The target is a protein tyrosine phosphatase from cyanobacteria (Cyanophyceae). The site on it combines a largely hydrophobic helical stretch with a neighbouring loop and strand, and is dotted with acidic side chains.

Target sequence: MKRVMFVCKQNSARSQMAEGFTRALGGRSIEVTSSGLQSSFVQPLAIAVMAEVGIDISGQTSKPLSDFQPENFDIVISLCGCGVNLPESWLLRDIFEDWQLDDPAGQPIETFRRVRDEIKARVSALVSTHAPGDEEKSPPGSGPVQTAIV

The binder is an antibody Fv, with this starting sequence: VH: EVQLVESGGGLVQPGGSLRLSCAASGFDFEFLEMNWVRQAPGKGLEWVGEIDSPKNGYTTHYAESVKGRFTISRDDSKNSLYLQMNSLKTEDTAVYYCARAKDVTIGGEEYMIRLVPWGQGTTVTVSS VL: DIVMTQTPLSLSVTPGQPASISCKSSQSLLHSNGHTYLNWVLQKPGQSPQRLIYEVSKRDSGVPDRFSGSGSGTDFTLKISRVEAEDVGVYYCMQSLEYATFGQGTKLEIK

Predicted structure:
């Protein structure tokens, strides 16, 4: 089971959509959460565009990265190109990637859809690498932080 | 937890050979650059060399003091780093440490993380 | 090769008092990526080395905030605001711009 952290600036849109796709596609093989350099709120347009593809993220929350310990994660994905603002302990996880996705906040719904679809493609590749064949088996698990049951 | 454990040290005569090992656990070894650093008795730290990850073709680099005599290799299936030391000299007497390094890309730019963590060391004594 | 020069080489400090260690490099440690590759490493008695500070001033996880680093280009300083007994050991500056090279070390002792 791989433990994944998605990080963006405010944990309001990109990282929330990535968490949603990963929970839906990763099955029990991937434990996922998301956070921001600072906390905010989940963007209503992010909820709306995810609902268009059948994924309900309305129960997700915006959380600061400081609430989490880097030792609890195997894969860290920065969605914003803001990895320079991460402590090196987060960069030292087994896998670190920086996806540098456009920030859809403050943009029309068409921008949210484009960014959503780009996130879906990248999450699908991530899941295929780390959880092949498991993505449809089970709901996201629960635990002390966030757990996908494997 | 991340651990690096060196082994294979011992007493050897000048001109002899010795092979050191570094066993890694708690991380995926194949994504990392690995280094050897040594410390002669009562002296400071001296970098010995590095070996890049498989992605970068296992490229090696050495300090001038050991070039041509030492060879760094790795076996990623065993999470192990090796130092083959040939034509040993008394000045090679030291505690030998392995240490982890990693290159990452942030915002399209390379960022270099060096020498964290370190192993506990293995002692090599070169003496007649 | 980049030469690293530390001063002083030995330091004896009363507990609770500050300490300062200087490090100079033979060339700038600023990389074209905008980062400065200067590190501080501590070797406590009987232990292997451990990194304290990276990128001039950034503390590694678990390093107390009484440790601070500063400087730029070729001139760097490590400060300990209040020396404690557990701080004894040898402190090395280390450049990681071009492979790695270390200063001579500064031995910190308690009076």

Residues are numbered sequentially along each chain, without an antibody scheme. All structures and binding outcomes here are predictions, with no measurements behind them. At the start, heavy CDR3 covers target Leu91, Leu92 and Phe96, heavy CDR1 meets target Asp94, and both chains contact target Glu88. Each step modifies the best design so far, called the parent, and is compared with it.

The first step is heavy Gly107Asn, at a CDR3 glycine whose backbone hydrogen-bonds to target Asp98. Predicted affinity decreases, and the parent stays. The variant cannot be placed reliably on the target, but an amide side chain may be too bulky this close to the surface.

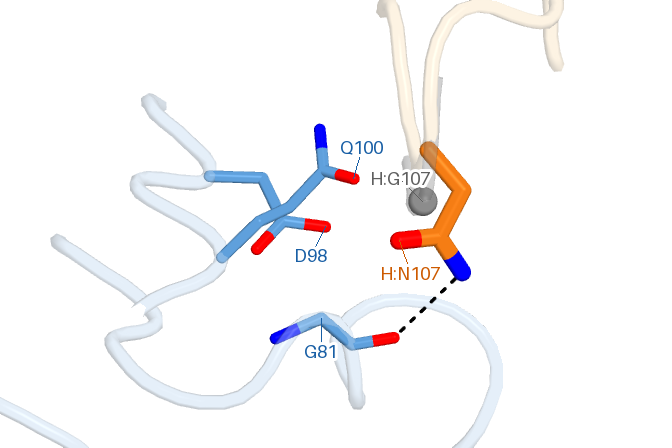
Heavy Gly107Asn near target Gly81, Asp98 and Gln100, with the old residue gray, the new one orange and the target blue. These views use one predicted model apiece and draw its polar contacts as dashes; the description keeps to bonds found in a majority of the models.

Heavy Tyr111Arg replaces a CDR3 tyrosine that hydrogen-bonds to target Glu88 and rests against both Glu88 and Leu91. The modelled interaction gets weaker, so tyrosine is kept. The arginine's contacts are uncertain. Although its charge complements glutamate, it probably cannot reproduce the ring's broad packing surface.

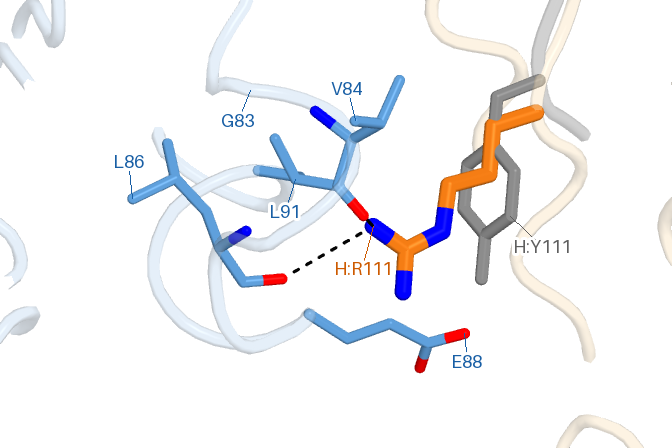
Heavy Tyr111Arg with target Gly83, Val84, Leu86, Glu88 and Leu91.

Further along CDR3, heavy Ile113Asn changes a side chain nestled against target Glu88, Leu91 and Leu92. Predicted affinity decreases sharply, and the replacement is dropped. No dependable pose emerges. Asparagine is similar in size to isoleucine, so the likely cost is putting a polar amide against leucine side chains that cannot hydrogen-bond to it.

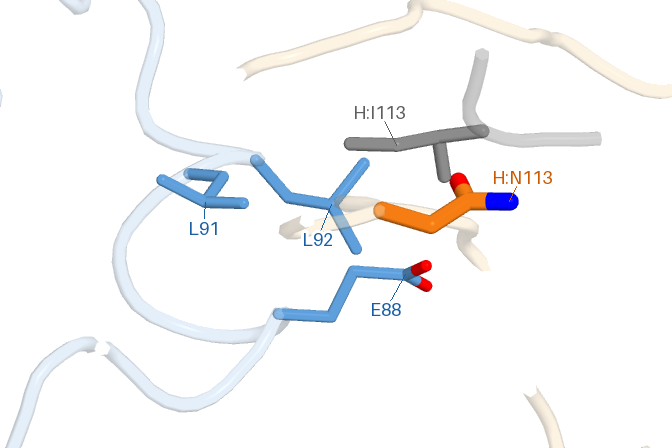
Heavy Ile113Asn, overlaid on the parent's pose, with target Glu88, Leu91 and Leu92.

The next step is heavy Thr105Pro + Ile106Val, also in CDR3. The threonine only grazes target Phe96 and Asp98, while the isoleucine lies against target Gly83, Val84, Leu91 and Phe96. The modelled interaction gets much weaker, and neither replacement is kept. The new geometry is unclear. Proline may distort the loop and valine may leave a hydrophobic gap, but their effects cannot be separated.

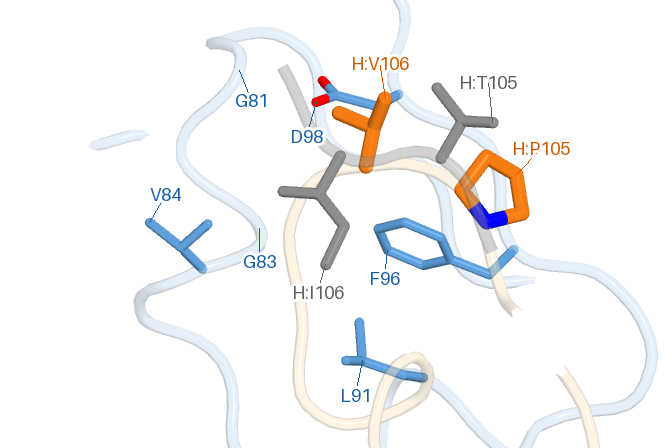
Heavy Thr105Pro + Ile106Val on the parent's pose, with target Gly81, Gly83, Val84, Leu91, Phe96 and Asp98.

Heavy Gly108Ser + Ile113Trp alters a glycine whose backbone hydrogen-bonds to target Gln100, along with the isoleucine on target Glu88, Leu91 and Leu92. A large decrease in predicted affinity leaves the parent in place. Without a trustworthy pose, the explanation is tentative: tryptophan may be too big for the isoleucine's space, serine may disfavor a turn that glycine allows, or both.

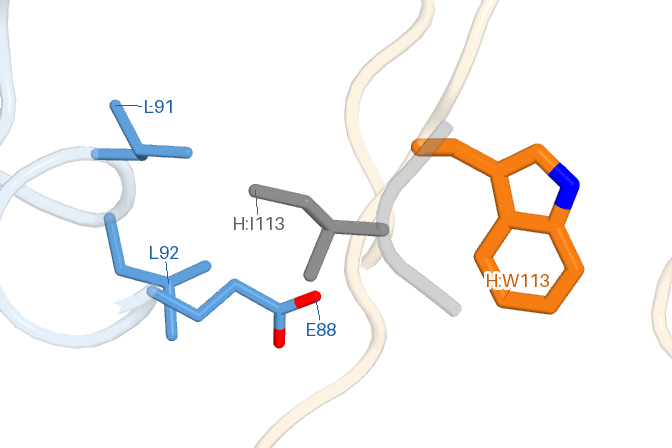
Heavy Ile113Trp on the parent's pose, beside target Glu88, Leu91 and Leu92.

Heavy Phe27Leu + light Tyr54Phe involves both chains. The CDR1 phenylalanine brushes target Asp94, and the framework tyrosine leans on target Glu88. Predicted affinity is essentially unchanged, so the parent remains. Each new residue makes the same contact as its predecessor, which suggests that a ring without a hydroxyl suffices at this light-chain position.

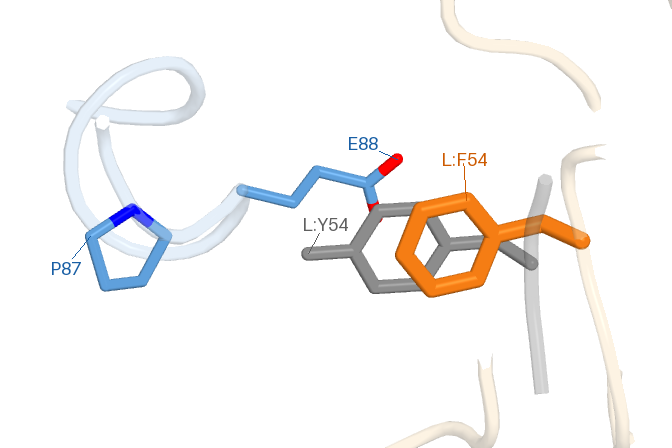
Light Tyr54Phe beside target Pro87 and Glu88.

In heavy Lys102Ile + light Lys58Met, the lysines have different roles. The heavy CDR3 lysine hydrogen-bonds to the backbone of target Leu91, Arg93 and Asp94 and lies along Leu92, whereas the light CDR2 lysine just reaches target Val84. The modelled interaction gets far weaker, and both lysines stay. The variant has no reliable placement. Isoleucine's side chain cannot donate hydrogen bonds, making it the likelier cause, though it is not tested alone.

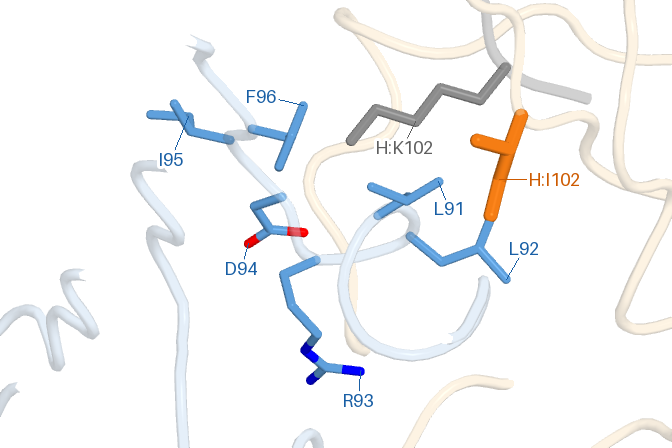
Heavy Lys102Ile on the parent's pose, with target Leu91 through Phe96.

Heavy Gly107Glu returns to the glycine whose backbone bonds to target Asp98. Predicted affinity decreases, and the variant is set aside. Its contacts cannot be assigned with confidence. Like asparagine, glutamate may crowd this spot, and its charge could also repel the aspartate.

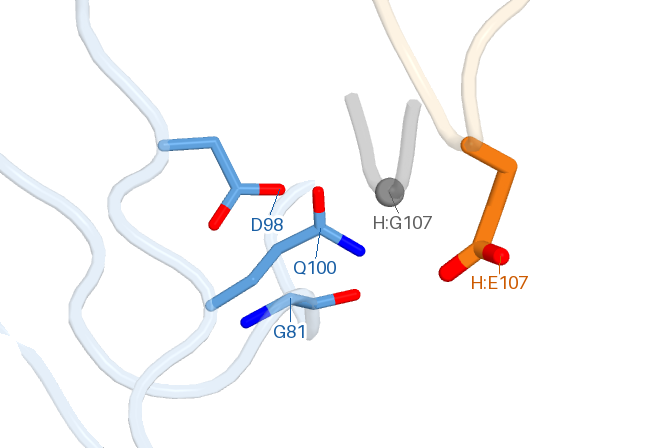
Heavy Gly107Glu on the parent's pose, near target Gly81, Asp98 and Gln100.

At the base of CDR3, heavy Arg100Lys exchanges an arginine that rests on target Leu92. The modelled interaction holds about steady, and the parent is retained. Lysine makes only glancing contact with the leucine, so the arginine's packing probably contributes little.

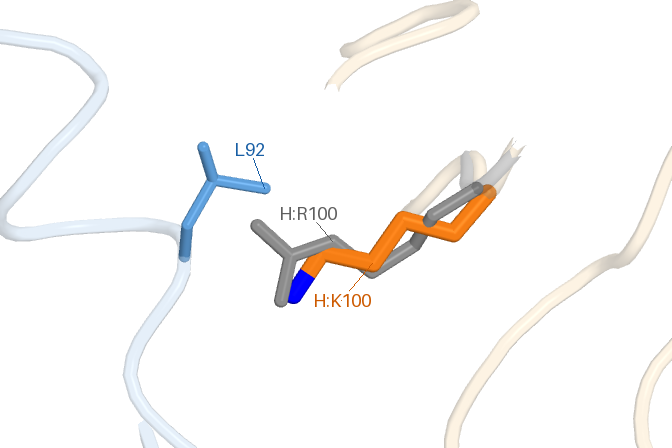
Heavy Arg100Lys beside target Leu92, with the parent overlaid on the variant's pose.

Heavy Asp28Tyr replaces a CDR1 aspartate that touches target Asp94 and forms a backbone hydrogen bond to it, despite their like charges. Predicted affinity stays about level, so the replacement is not adopted. Tyrosine keeps the packing and removes the charge conflict, but the hydrogen bond disappears, as does the one from heavy Lys102 to the Asp94 backbone. The gain and losses may cancel.

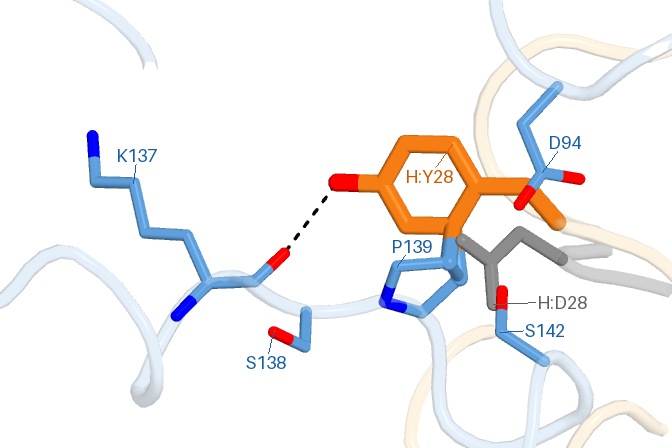
Heavy Asp28Tyr in the variant's pose, with target Asp94, Lys137, Ser138, Pro139 and Ser142.

Light His35Leu changes a CDR1 histidine that skims target Val84. There is no clear change in predicted affinity, and the parent stands. Leucine has no persistent target contact, and heavy Lys102 again loses its bond to the target Asp94 backbone. Neither the histidine nor that particular bond appears essential.

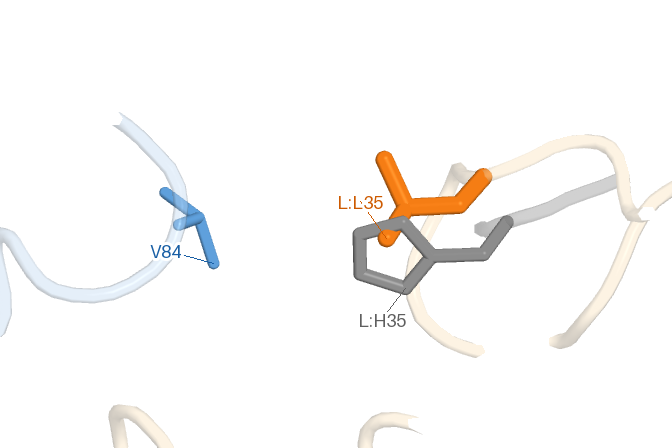
Light His35Leu near target Val84.

Heavy Gly107Ser places another side chain at the backbone contact with target Asp98. The modelled interaction is about as strong as before, and glycine stays. Serine preserves that contact and hydrogen-bonds to the backbone of target Gly81. Elsewhere, heavy Gly108 loses its bond to target Gln100, and light Asp60 no longer sits near the like-charged target Glu88. A small side chain seems to fit, with these changes roughly balancing.

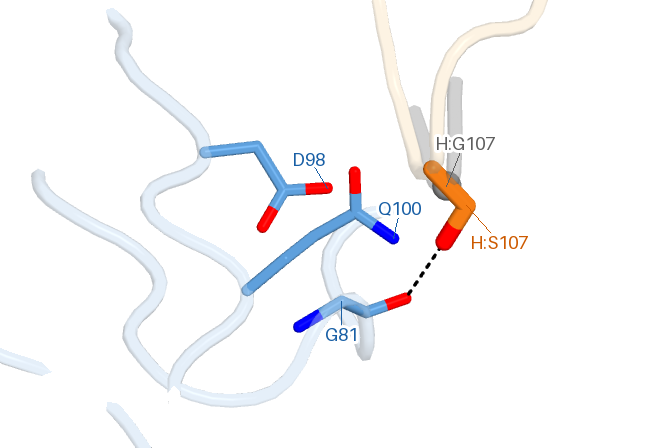
Heavy Gly107Ser in the variant's pose, with target Gly81, Asp98 and Gln100.

Heavy Phe31Tyr + Gly107Ala changes a CDR1 phenylalanine in faint contact with target Asp94, together with the same glycine at target Asp98. Predicted affinity increases, and this variant becomes the parent. Tyrosine settles against target Ile95, while alanine meets target Gly81 and keeps the backbone bond to Asp98. A methyl group may fill the limited space and steady the loop, but either replacement could account for the gain.

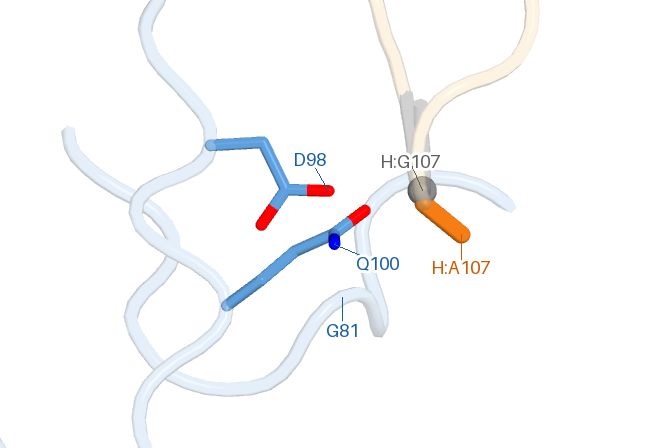
Heavy Gly107Ala among target Gly81, Asp98 and Gln100.

Heavy Leu32Phe replaces a CDR1 leucine that has no lasting contact with the target. The modelled interaction gets much stronger, and the replacement is carried forward. Phenylalanine lies against target Leu92 and Asp94. Its larger ring probably bridges a gap that leucine cannot, extending the buried surface beside CDR3.

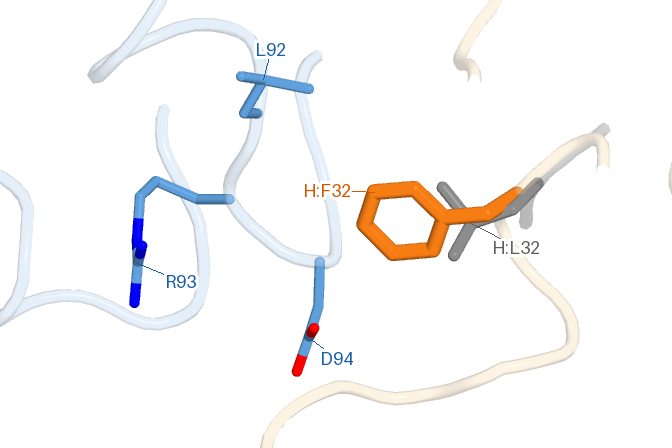
Heavy Leu32Phe with target Leu92, Arg93 and Asp94.

In the same loop, heavy Phe29Leu changes another residue without stable target contact. Predicted affinity increases, making this the new parent. Leucine does not engage the target either, so contacts do not explain the result. An indirect effect on the shape of CDR1 is possible.

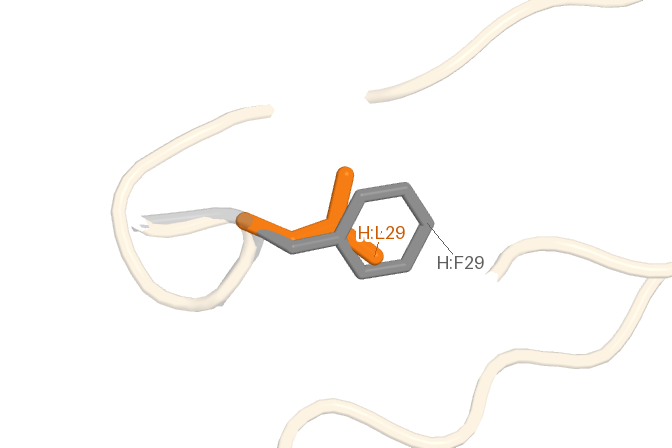
Heavy Phe29Leu, with no target residue close enough to be drawn.

The best design overall carries heavy Phe29Leu + Phe31Tyr + Leu32Phe + Gly107Ala. Its predicted affinity is far higher than that of the starting design, and its interface is confidently modelled.

Final sequence: VH: EVQLVESGGGLVQPGGSLRLSCAASGFDLEYFEMNWVRQAPGKGLEWVGEIDSPKNGYTTHYAESVKGRFTISRDDSKNSLYLQMNSLKTEDTAVYYCARAKDVTIAGEEYMIRLVPWGQGTTVTVSS VL: DIVMTQTPLSLSVTPGQPASISCKSSQSLLHSNGHTYLNWVLQKPGQSPQRLIYEVSKRDSGVPDRFSGSGSGTDFTLKISRVEAEDVGVYYCMQSLEYATFGQGTKLEIK

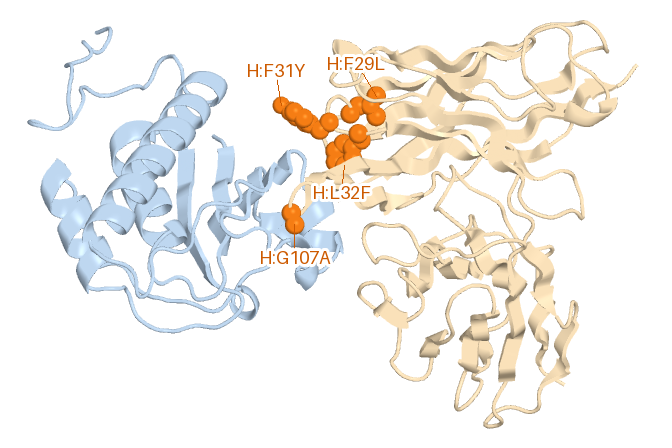
The whole final complex, with the target pale blue, the binder pale orange and the side chains that differ from the start as orange spheres.

Against this target, the predictions favor a close hydrophobic fit. Heavy Ile106, Tyr111 and Ile113 gather around target Leu91, heavy Phe32, Ile113 and Val116 cover target Leu92, and heavy Val104 and Tyr31 meet target Phe96 and Ile95, respectively. The aromatic ring at heavy 32 gives the largest predicted gain, and leucine is preferred at heavy 29 despite making no steady contact.

The favored polar contacts run from heavy Lys102 to the target backbone, from the backbone of heavy Ala107 and Gly108 to target Asp98 and Gln100, and from heavy Tyr111 and light Tyr54 to target Glu88, which also forms a salt bridge with light Arg51. Heavy 107 is best kept small. The predictions argue against asparagine or glutamate there, arginine at heavy 111 and asparagine at heavy 113. They also disfavor heavy Thr105Pro + Ile106Val, heavy Gly108Ser + Ile113Trp and heavy Lys102Ile + light Lys58Met, although that evidence applies only to the pairs.